User: What chemical problem does this site pose for a nanobody? The target is a BFN domain-containing protein from Bacteroidota, possibly just one domain of it.

Target sequence: MSEKIQLNIIGLTTGHSQKNSYTLILGEVEGDLKLPVVIGSYEAQSIALVIEGLKPQRPLTHDLMFDLIEKYDVVLKEVVIDNLVEGVFYAKLITEREGITFDIDSRTSDAIALALRANCPIYTYKNILDDAGIIYEKEVSEPEAPQHKKESKPKSSKNDLSTLSIEKLNLELEKAIQVEDYDKAALIRDEINKRV

Starting nanobody: QVQLQESGGGLVQAGGSLRLSCTYSGQIFVISNVGWFRQAPGKERETVATIHMMFGKTQYADAVKGRFTISRDNAKDTVYLEMNSLKPEDTAVYYCASRRFGSPTKEFDNWGQGTQVTVSS

In silico complex, binder last:
């Protein structure tokens, strides 16, 4: 059983190798650890719109989802990033309706987009933060290199699919689909099919 | 923190062109907007142009609209100000500044050192 740790949103940055992805930087509210989470561009846009106080002319998907939650008298109490499996973060929405609590599985990006609209806290567990958290040095002497060389990224070449196991290929496929990188997903699926 | 470094200033004749560069480094994931500002002697600093780093939305001062263009190159971590049809009244120190993602005041809170632009008549 691991301690719940509250996070806040620190920033967003463009992924180096992907046009359809961003890295969302979450930070401990009471600490120096940062949690980098790769998310899709549409989900990053949804998050950034709320953080920046920008309101689109028409409701986007997460606006609509939150409207439905409210119209049906559901309370989003909190969101929890509760698992990390080979670079894929899992989250759950802790909801309540008429005194009954439901835990709903969610991508981390969607959970955060909804948490911002609900103005509810965002948590993770200490063990996840210890496994995937990093410290961005705030040294007064040097700007840090933006090349984040943490072990949270696989060490293998990202374009050499032939060296990955079937288990790794399936995990990479799930990641590519999660960020809607369907070109990469097709390459991974083709490699998996070669091995059958 | 974020560091900003301007370059490209200098002396140019009226009607000429100049391109300023602002290179940003450090914890760049905190940057939501970059802007160019200018201050002429005896005057208050004024906004010239801004760009939102994710959405690409730009804003321009009326005095420069149609003559100046702000743009970004994320591969080089650089924002440009292309200045065309320069006038003597464009003479000023030009500053690059950034605004932090989610800033409640929406103020530009991180500034470069400035680069001089002088437009001779």
């Amino acid at each position: 059983m691991s301690e719940k740790i509250q996070l806040n949103i620190i920033g967003l940055t463009t992924g180096h190798s992907q046009k359809n992805s961003y890295t969302l930087i979450l930070g401990e509210v009471e600490g120096d650890l940062k949690l980098p989470v790769v998310i899709g561009s549409y989900e990053a846009q949804s998050i950034a719109l709320v953080i920046e106080g920008l309101k689109p002319q028409r409701p986007l998907t997460h606006d609509l989802m939150f409207d439905l939650i409210e119209k049906y008298d559901v309370v989003l109490k909190e969101v929890v990033i509760d698992n990390l499996v080979e670079g894929v973060f899992y989250a759950k929405l802790i909801t309540e309706r008429e005194g009954i609590t439901f835990d709903i599985d969610s991508r981390t990006s969607d959970a955060i987009a909804l948490a911002l609209r609900a103005n509810c806290p965002i948590y993770t567990y200490k063990n996840i933060l210890d496994d995937a958290g990093i410290i961005y040095e705030k040294e007064v002497s040097e700007p840090e290199a933006p090349q984040h060389k943490k072990e949270s990224k696989p060490k293998s070449s990202k374009n050499d699919l032939s060296t990955l196991s079937i288990e790794k290929l399936n995990l990479e496929l799930e990641k590519a689909i999660q960020v809607e990188d369907y070109d990469k997903a097709a390459l991974i699926r083709d490699e998996i099919n070669k091995r059958v | 923190q974020v560091q900003l470094q301007e370059s490209g200033g200098g002396l140019v004749q009226a009607g000429g062109s100049l391109r300023l560069s602002c290179t940003y480094s450090g914890q760049i994931f905190v940057i939501s907007n970059v802007g160019w500002f200018r201050q002429a002697p005896g005057k208050e600093r004024e906004t010239v142009a801004t760009i939102h780093m994710m959405f690409g939305k730009t804003q321009y001062a009326d005095a420069v609209k149609g003559r100046f263009t702000i743009s970004r190159d994320n591969a080089k971590d650089t924002v440009y100000l292309e200045m065309n049809s320069l006038k003597p009244e464009d003479t000023a120190v030009y500053y690059c500044a950034s605004r932090r993602f989610g800033s409640p005041t929406k103020e530009f809170d991180n500034w470069g050192q400035g680069t001089q632009v002088t437009v001779s008549s």

Reply: A binder has to cover greasy strand and helix surfaces while accommodating the acidic side chains beside them. All structures and outcomes here are computed, not measured. Numbering runs sequentially along each chain, without an antibody scheme.

Initially, the binder's F29 in CDR1 rests on target I10, T13, I25 and Y136. In CDR2, M54 and F55 cover the target helix around Q45 and A48. In CDR3, F101 lies between the target's strand and helix, and R99 forms a salt bridge with target E52. Each variant is compared with the parent, the best design up to that point.

User: What does I28R+K57V+F101I do?

Reply: It is a better predicted binder and becomes the parent. R28 adds a salt bridge to target E180, where isoleucine had no steady partner. I101 keeps target L12 and I51 but gives up G11, A48 and E52, while position 57, in CDR2, stays out of contact. The binder's H52 also gains a hydrogen bond to target E52. No single mutation can be credited.

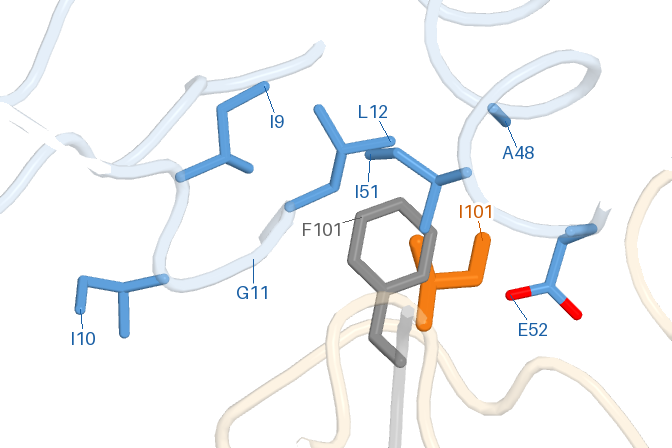
F101I near target L12, A48, I51 and E52, with the old side chain gray, the new one orange and target residues blue. In every panel, a dashed line is a polar contact in that particular model; the description keeps to bonds found in a majority of the models.

User: And S32E, in CDR1?

Reply: Predicted binding is far weaker. Serine hydrogen-bonds to target E52, whereas the glutamate variant has no reliable placement. A longer, negative side chain probably repels that carboxylate.

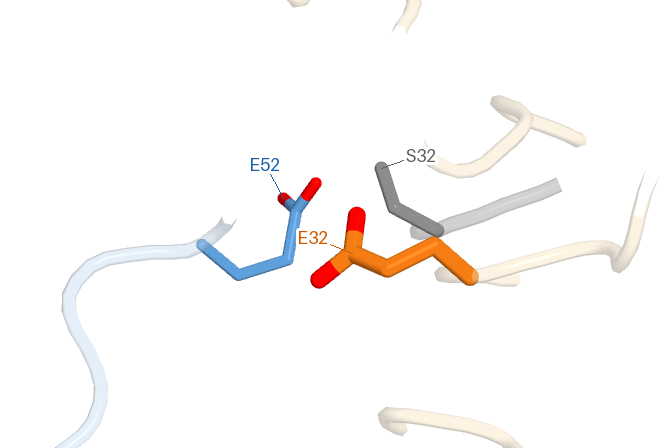
S32E beside target E52.

User: How does R28M+I101F+P104S fare?

Reply: It underperforms badly in silico. M28 loses the salt bridge to target E180, F101 regains its broader contacts, and position 104 in CDR3 remains unengaged. The binder shifts, losing hydrogen bonds from S32 and H52 to target E52 and from R100 to the target's I10 backbone. Those losses may outweigh the extra packing.

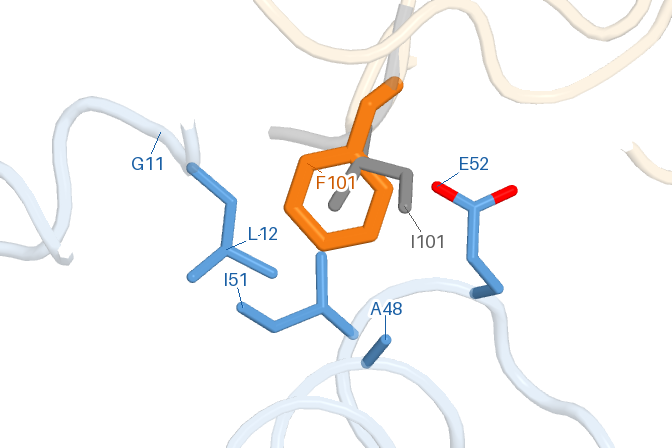
I101F with target G11, L12, A48, I51 and E52.

User: What about R28G+F29Y+P104K?

Reply: This variant outperforms the parent in silico and replaces it. G28 gives up the salt bridge, Y29 covers the same target residues as phenylalanine did (I10, G11, T13, I25 and Y182), and K104 finds no steady partner. The pose moves, but the contacts don't explain the gain.

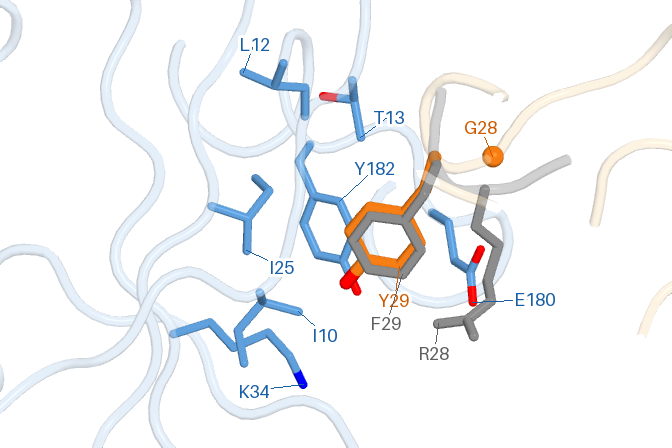
F29Y and R28G near target I10, T13, I25, K34, E180 and Y182.

User: Next, G28K+Y29G+R100L?

Reply: That is a much poorer predicted binder, with no dependable pose. It removes the Y29 ring and replaces R100, which hydrogen-bonded to the target's I10 backbone, with a side chain that cannot do so. Either could matter more than replacing G28, which only grazed the target.

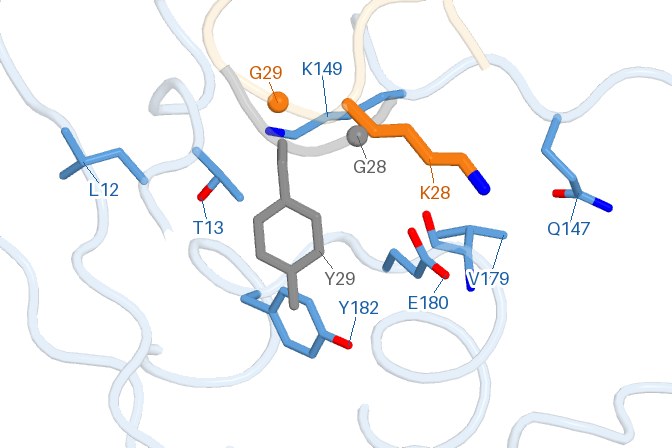
Y29G and G28K near target L12, T13, E180 and Y182.

User: What happens with S32T+N33P+I101L?

Reply: It is predicted to bind far more weakly. T32 loses serine's light touch on target E52, and P33 skims it as asparagine did. L101 keeps target L12 but trades I51 for A48 and E52. The binder shifts and its R100 hydrogen bond disappears. Proline might distort CDR1, though its effect isn't isolated.

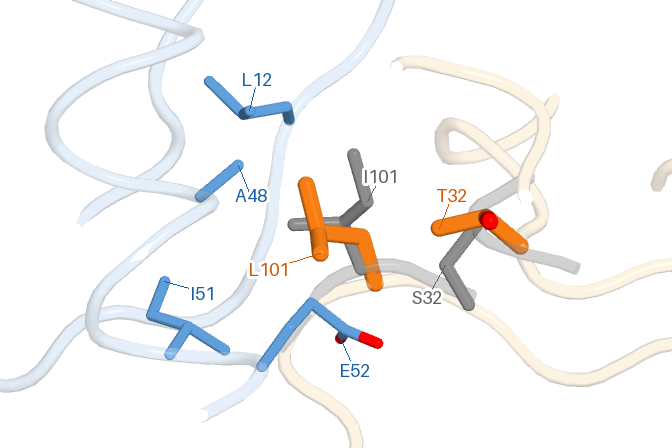
I101L and S32T near target L12, A48, I51 and E52, with the old binder laid onto the new pose.

User: And G28I alone?

Reply: It underperforms in silico. Glycine brushed target T13 and E180; isoleucine merely brushes L12 and T13 in a shifted pose. The branched side chain may restrict the loop while adding little packing.

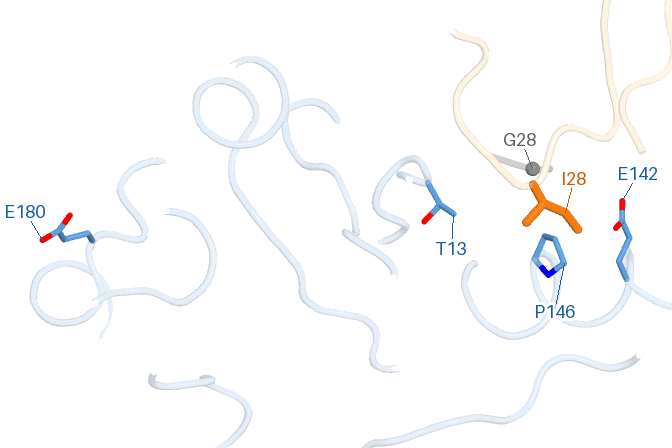
G28I near target T13 and E180.

User: How about F55Y+I101R+G102A?

Reply: Predicted binding is much weaker, and the binder finds no convincing position. F55 sat on target Q45, A48, L49 and L54, I101 on L12 and I51, and G102 close to the target's strand and helix. Adding a hydroxyl, a charge and a methyl to these largely nonpolar spots could each carry a cost.

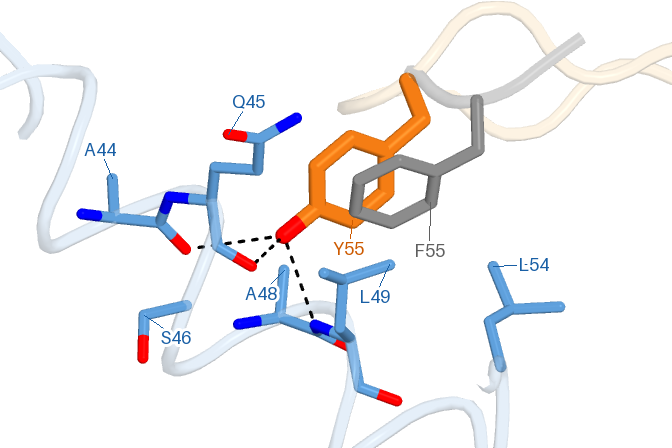
F55Y with target Q45, A48, L49 and L54.

User: What comes of G28K+R99V+I101M?

Reply: It performs about the same in silico, so the parent stays. K28 gains a salt bridge to target E180 and contact with Y136, while V99 loses the bridge to E52. As the pose shifts, M101 moves from target L12 and I51 to A48 and E52, and the binder's Y29 leaves target Y182. Gains and losses may cancel.

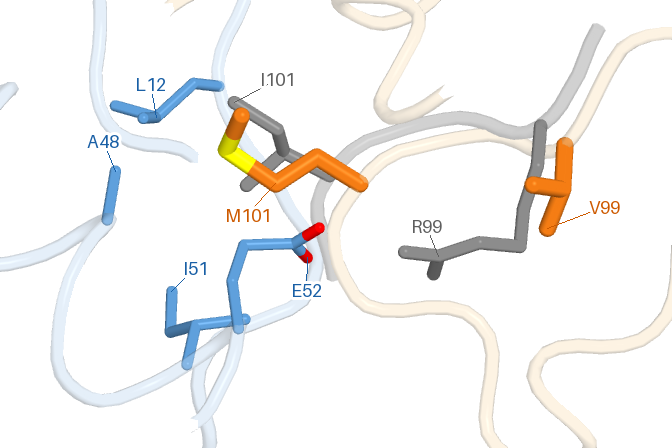
I101M and R99V near target L12, A48, I51 and E52.

User: And Y29F+F55E+G102E?

Reply: The result is a far poorer predicted binder. E55 keeps only target L49 from the ring's patch, E102 just grazes I10 and G11, and F29 slides off I10 and I25 toward L12 and E180. Despite new CDR1 contacts with target T14 and H16, the binder's H52 loses target E52. New acids beside an acidic, greasy helix are plausible causes.

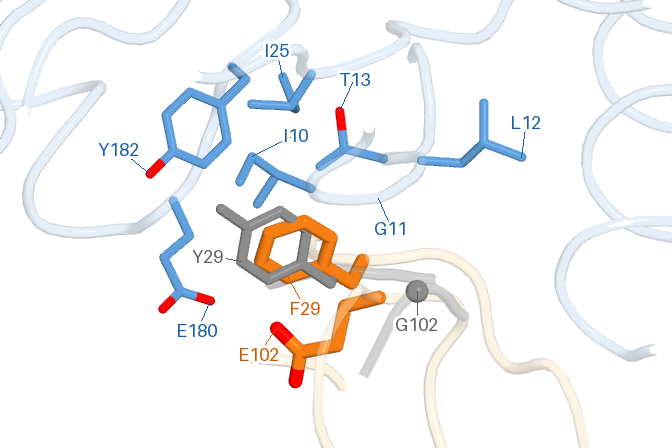
Y29F and G102E near target I10, G11, I25, E180 and Y182.

User: What does F55I do?

Reply: It falls far below the parent in silico. Isoleucine retains target L54 but loses Q45, A48 and L49. Other binder residues pick up helix contacts as the pose shifts, but Y29 loses target I25 and Y182. Hydrophobicity alone seems insufficient here; the broad, flat ring probably matters.

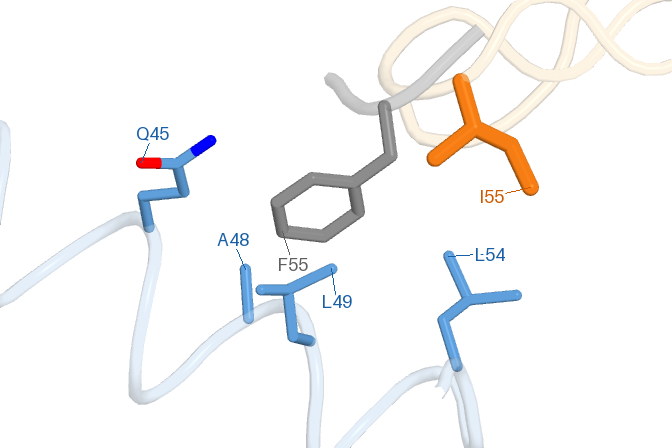
F55I with target Q45, A48, L49 and L54.

User: What about R99Y?

Reply: This variant is predicted to bind more tightly and becomes the parent. The salt bridge to target E52 goes, and tyrosine makes no steady contact. However, the binder's K106 in CDR3 now hydrogen-bonds to the E52 backbone, and I101 moves from target I51 to E52. The benefit may be indirect, through the shape of the loop.

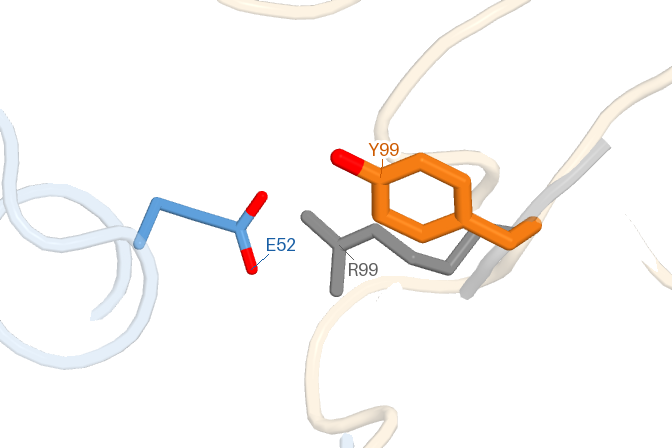
R99Y beside target E52.

User: How does Y29Q compare?

Reply: Its predicted binding is far weaker. In this parent, Y29 covers its strand patch and Y182 on the target and hydrogen-bonds to K34. Glutamine only skims target L12, T13 and E180. A new backbone hydrogen bond from binder G102 to target E52 apparently cannot replace the ring's packing.

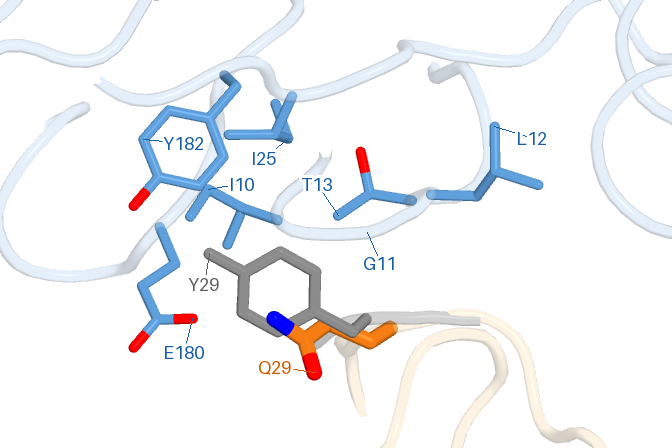
Y29Q near target I10, T13, I25 and Y182.

User: And F55Y+I101T+G102R?

Reply: It underperforms heavily in silico, without a trustworthy pose. Tyrosine adds polarity at the helix patch, threonine offers less nonpolar surface to target L12, and arginine may crowd the space glycine occupied near target I10, I51 and E52. Their effects cannot be separated.

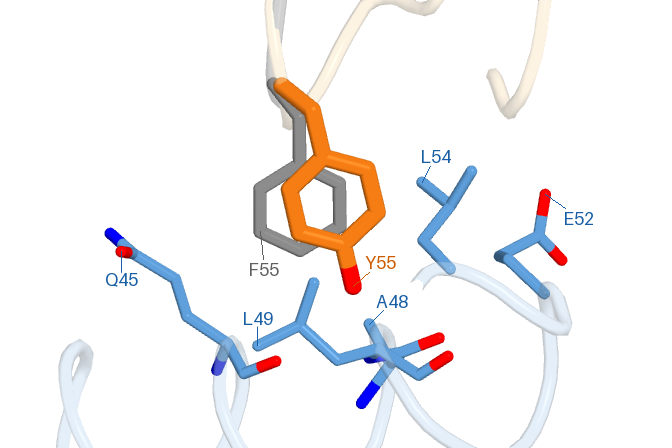
F55Y near target Q45, A48, L49 and L54, with the variant laid onto the parent's pose.

User: What happens with H52F, in CDR2?

Reply: That makes a poorer predicted binder. Histidine hydrogen-bonds to target E52 and lies against target L54. Phenylalanine touches both but cannot form the bond, which suggests that this carboxylate prefers a polar neighbor.

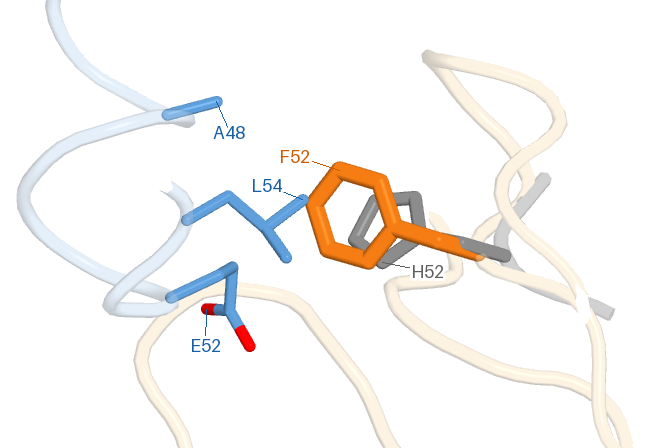
H52F with target A48, E52 and L54.

User: How about S32G+R100K+K106R?

Reply: Predicted binding is essentially unchanged, and the parent is kept. G32 loses serine's hydrogen bond to target E52, but the binder's Y99 gains one. K100 preserves the bond to the target's I10 backbone, and R106 binds the backbone at I51 instead of E52. These polar roles seem to tolerate some exchange.

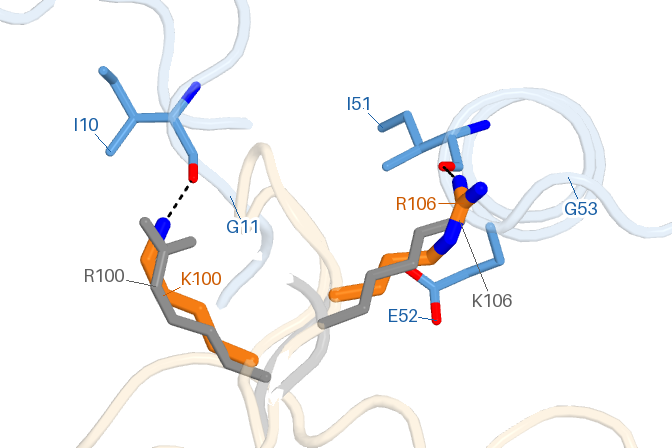
K106R and R100K near target I10, I51 and E52.

User: What does Y29S+F55Y+I101K give?

Reply: A much poorer predicted binder, whose placement is uncertain. Serine removes the ring from the target's strands, tyrosine alters the helix contact, and lysine puts a charge where isoleucine met target L12. Losing Y29 might suffice, judging from Y29Q.

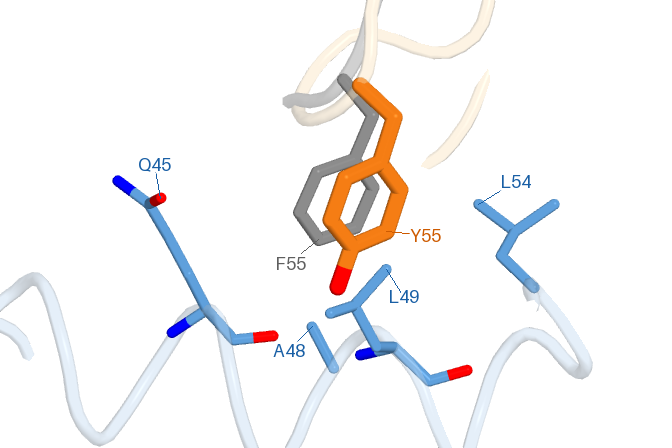
F55Y with target Q45, A48, L49 and L54, the variant overlaid on the parent's pose.

User: And Y29E+F55K+R100N?

Reply: It is predicted to bind much more weakly, and no pose is credible. Both aromatic anchors become charged, probably a poor match for their greasy patches, and asparagine may be too short to reach the target's I10 backbone as arginine did.

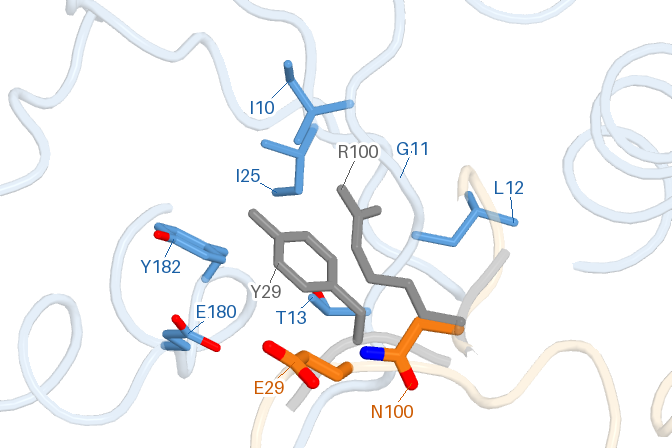
Y29E and R100N near target I10, I25 and Y182, with the variant laid onto the parent's pose.

User: Which design comes out best overall?

Reply: The R99Y variant, which carries I28G+F29Y+K57V+R99Y+F101I+P104K relative to the start. It is a far better predicted binder than the starting nanobody, with a confidently modelled interface.

Final sequence: QVQLQESGGGLVQAGGSLRLSCTYSGQGYVISNVGWFRQAPGKERETVATIHMMFGVTQYADAVKGRFTISRDNAKDTVYLEMNSLKPEDTAVYYCASYRIGSKTKEFDNWGQGTQVTVSS

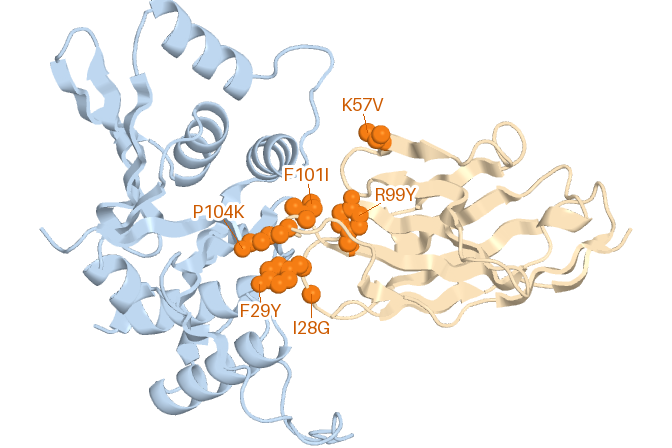
The final complex, with the target pale blue, the binder pale orange and side chains that differ from the start as orange spheres.

User: So what does this target want from a binder?

Reply: The predictions favor two aromatic anchors: tyrosine or phenylalanine at binder position 29, over target I10, T13, I25 and Y182, and phenylalanine at 55, over target Q45, A48, L49 and L54. The binder's V30, M54 and I101 add nonpolar packing around target L12, Y22 and A48.

Around target E52, they favor hydrogen-bond donors, with histidine at binder position 52 and a small residue such as serine at 32. Long basic side chains at binder positions 100 and 106 reach the target backbone. Tyrosine beats arginine at 99, and glycine beats isoleucine at 28; salt bridges from these positions appear dispensable.

The predictions argue against losing either anchor ring, placing an acid beside target E52, or removing the donor at binder position 52. Tyrosine at 55, charge at 101 and anything larger than glycine at 102 also look unfavorable, although each appears only alongside other mutations.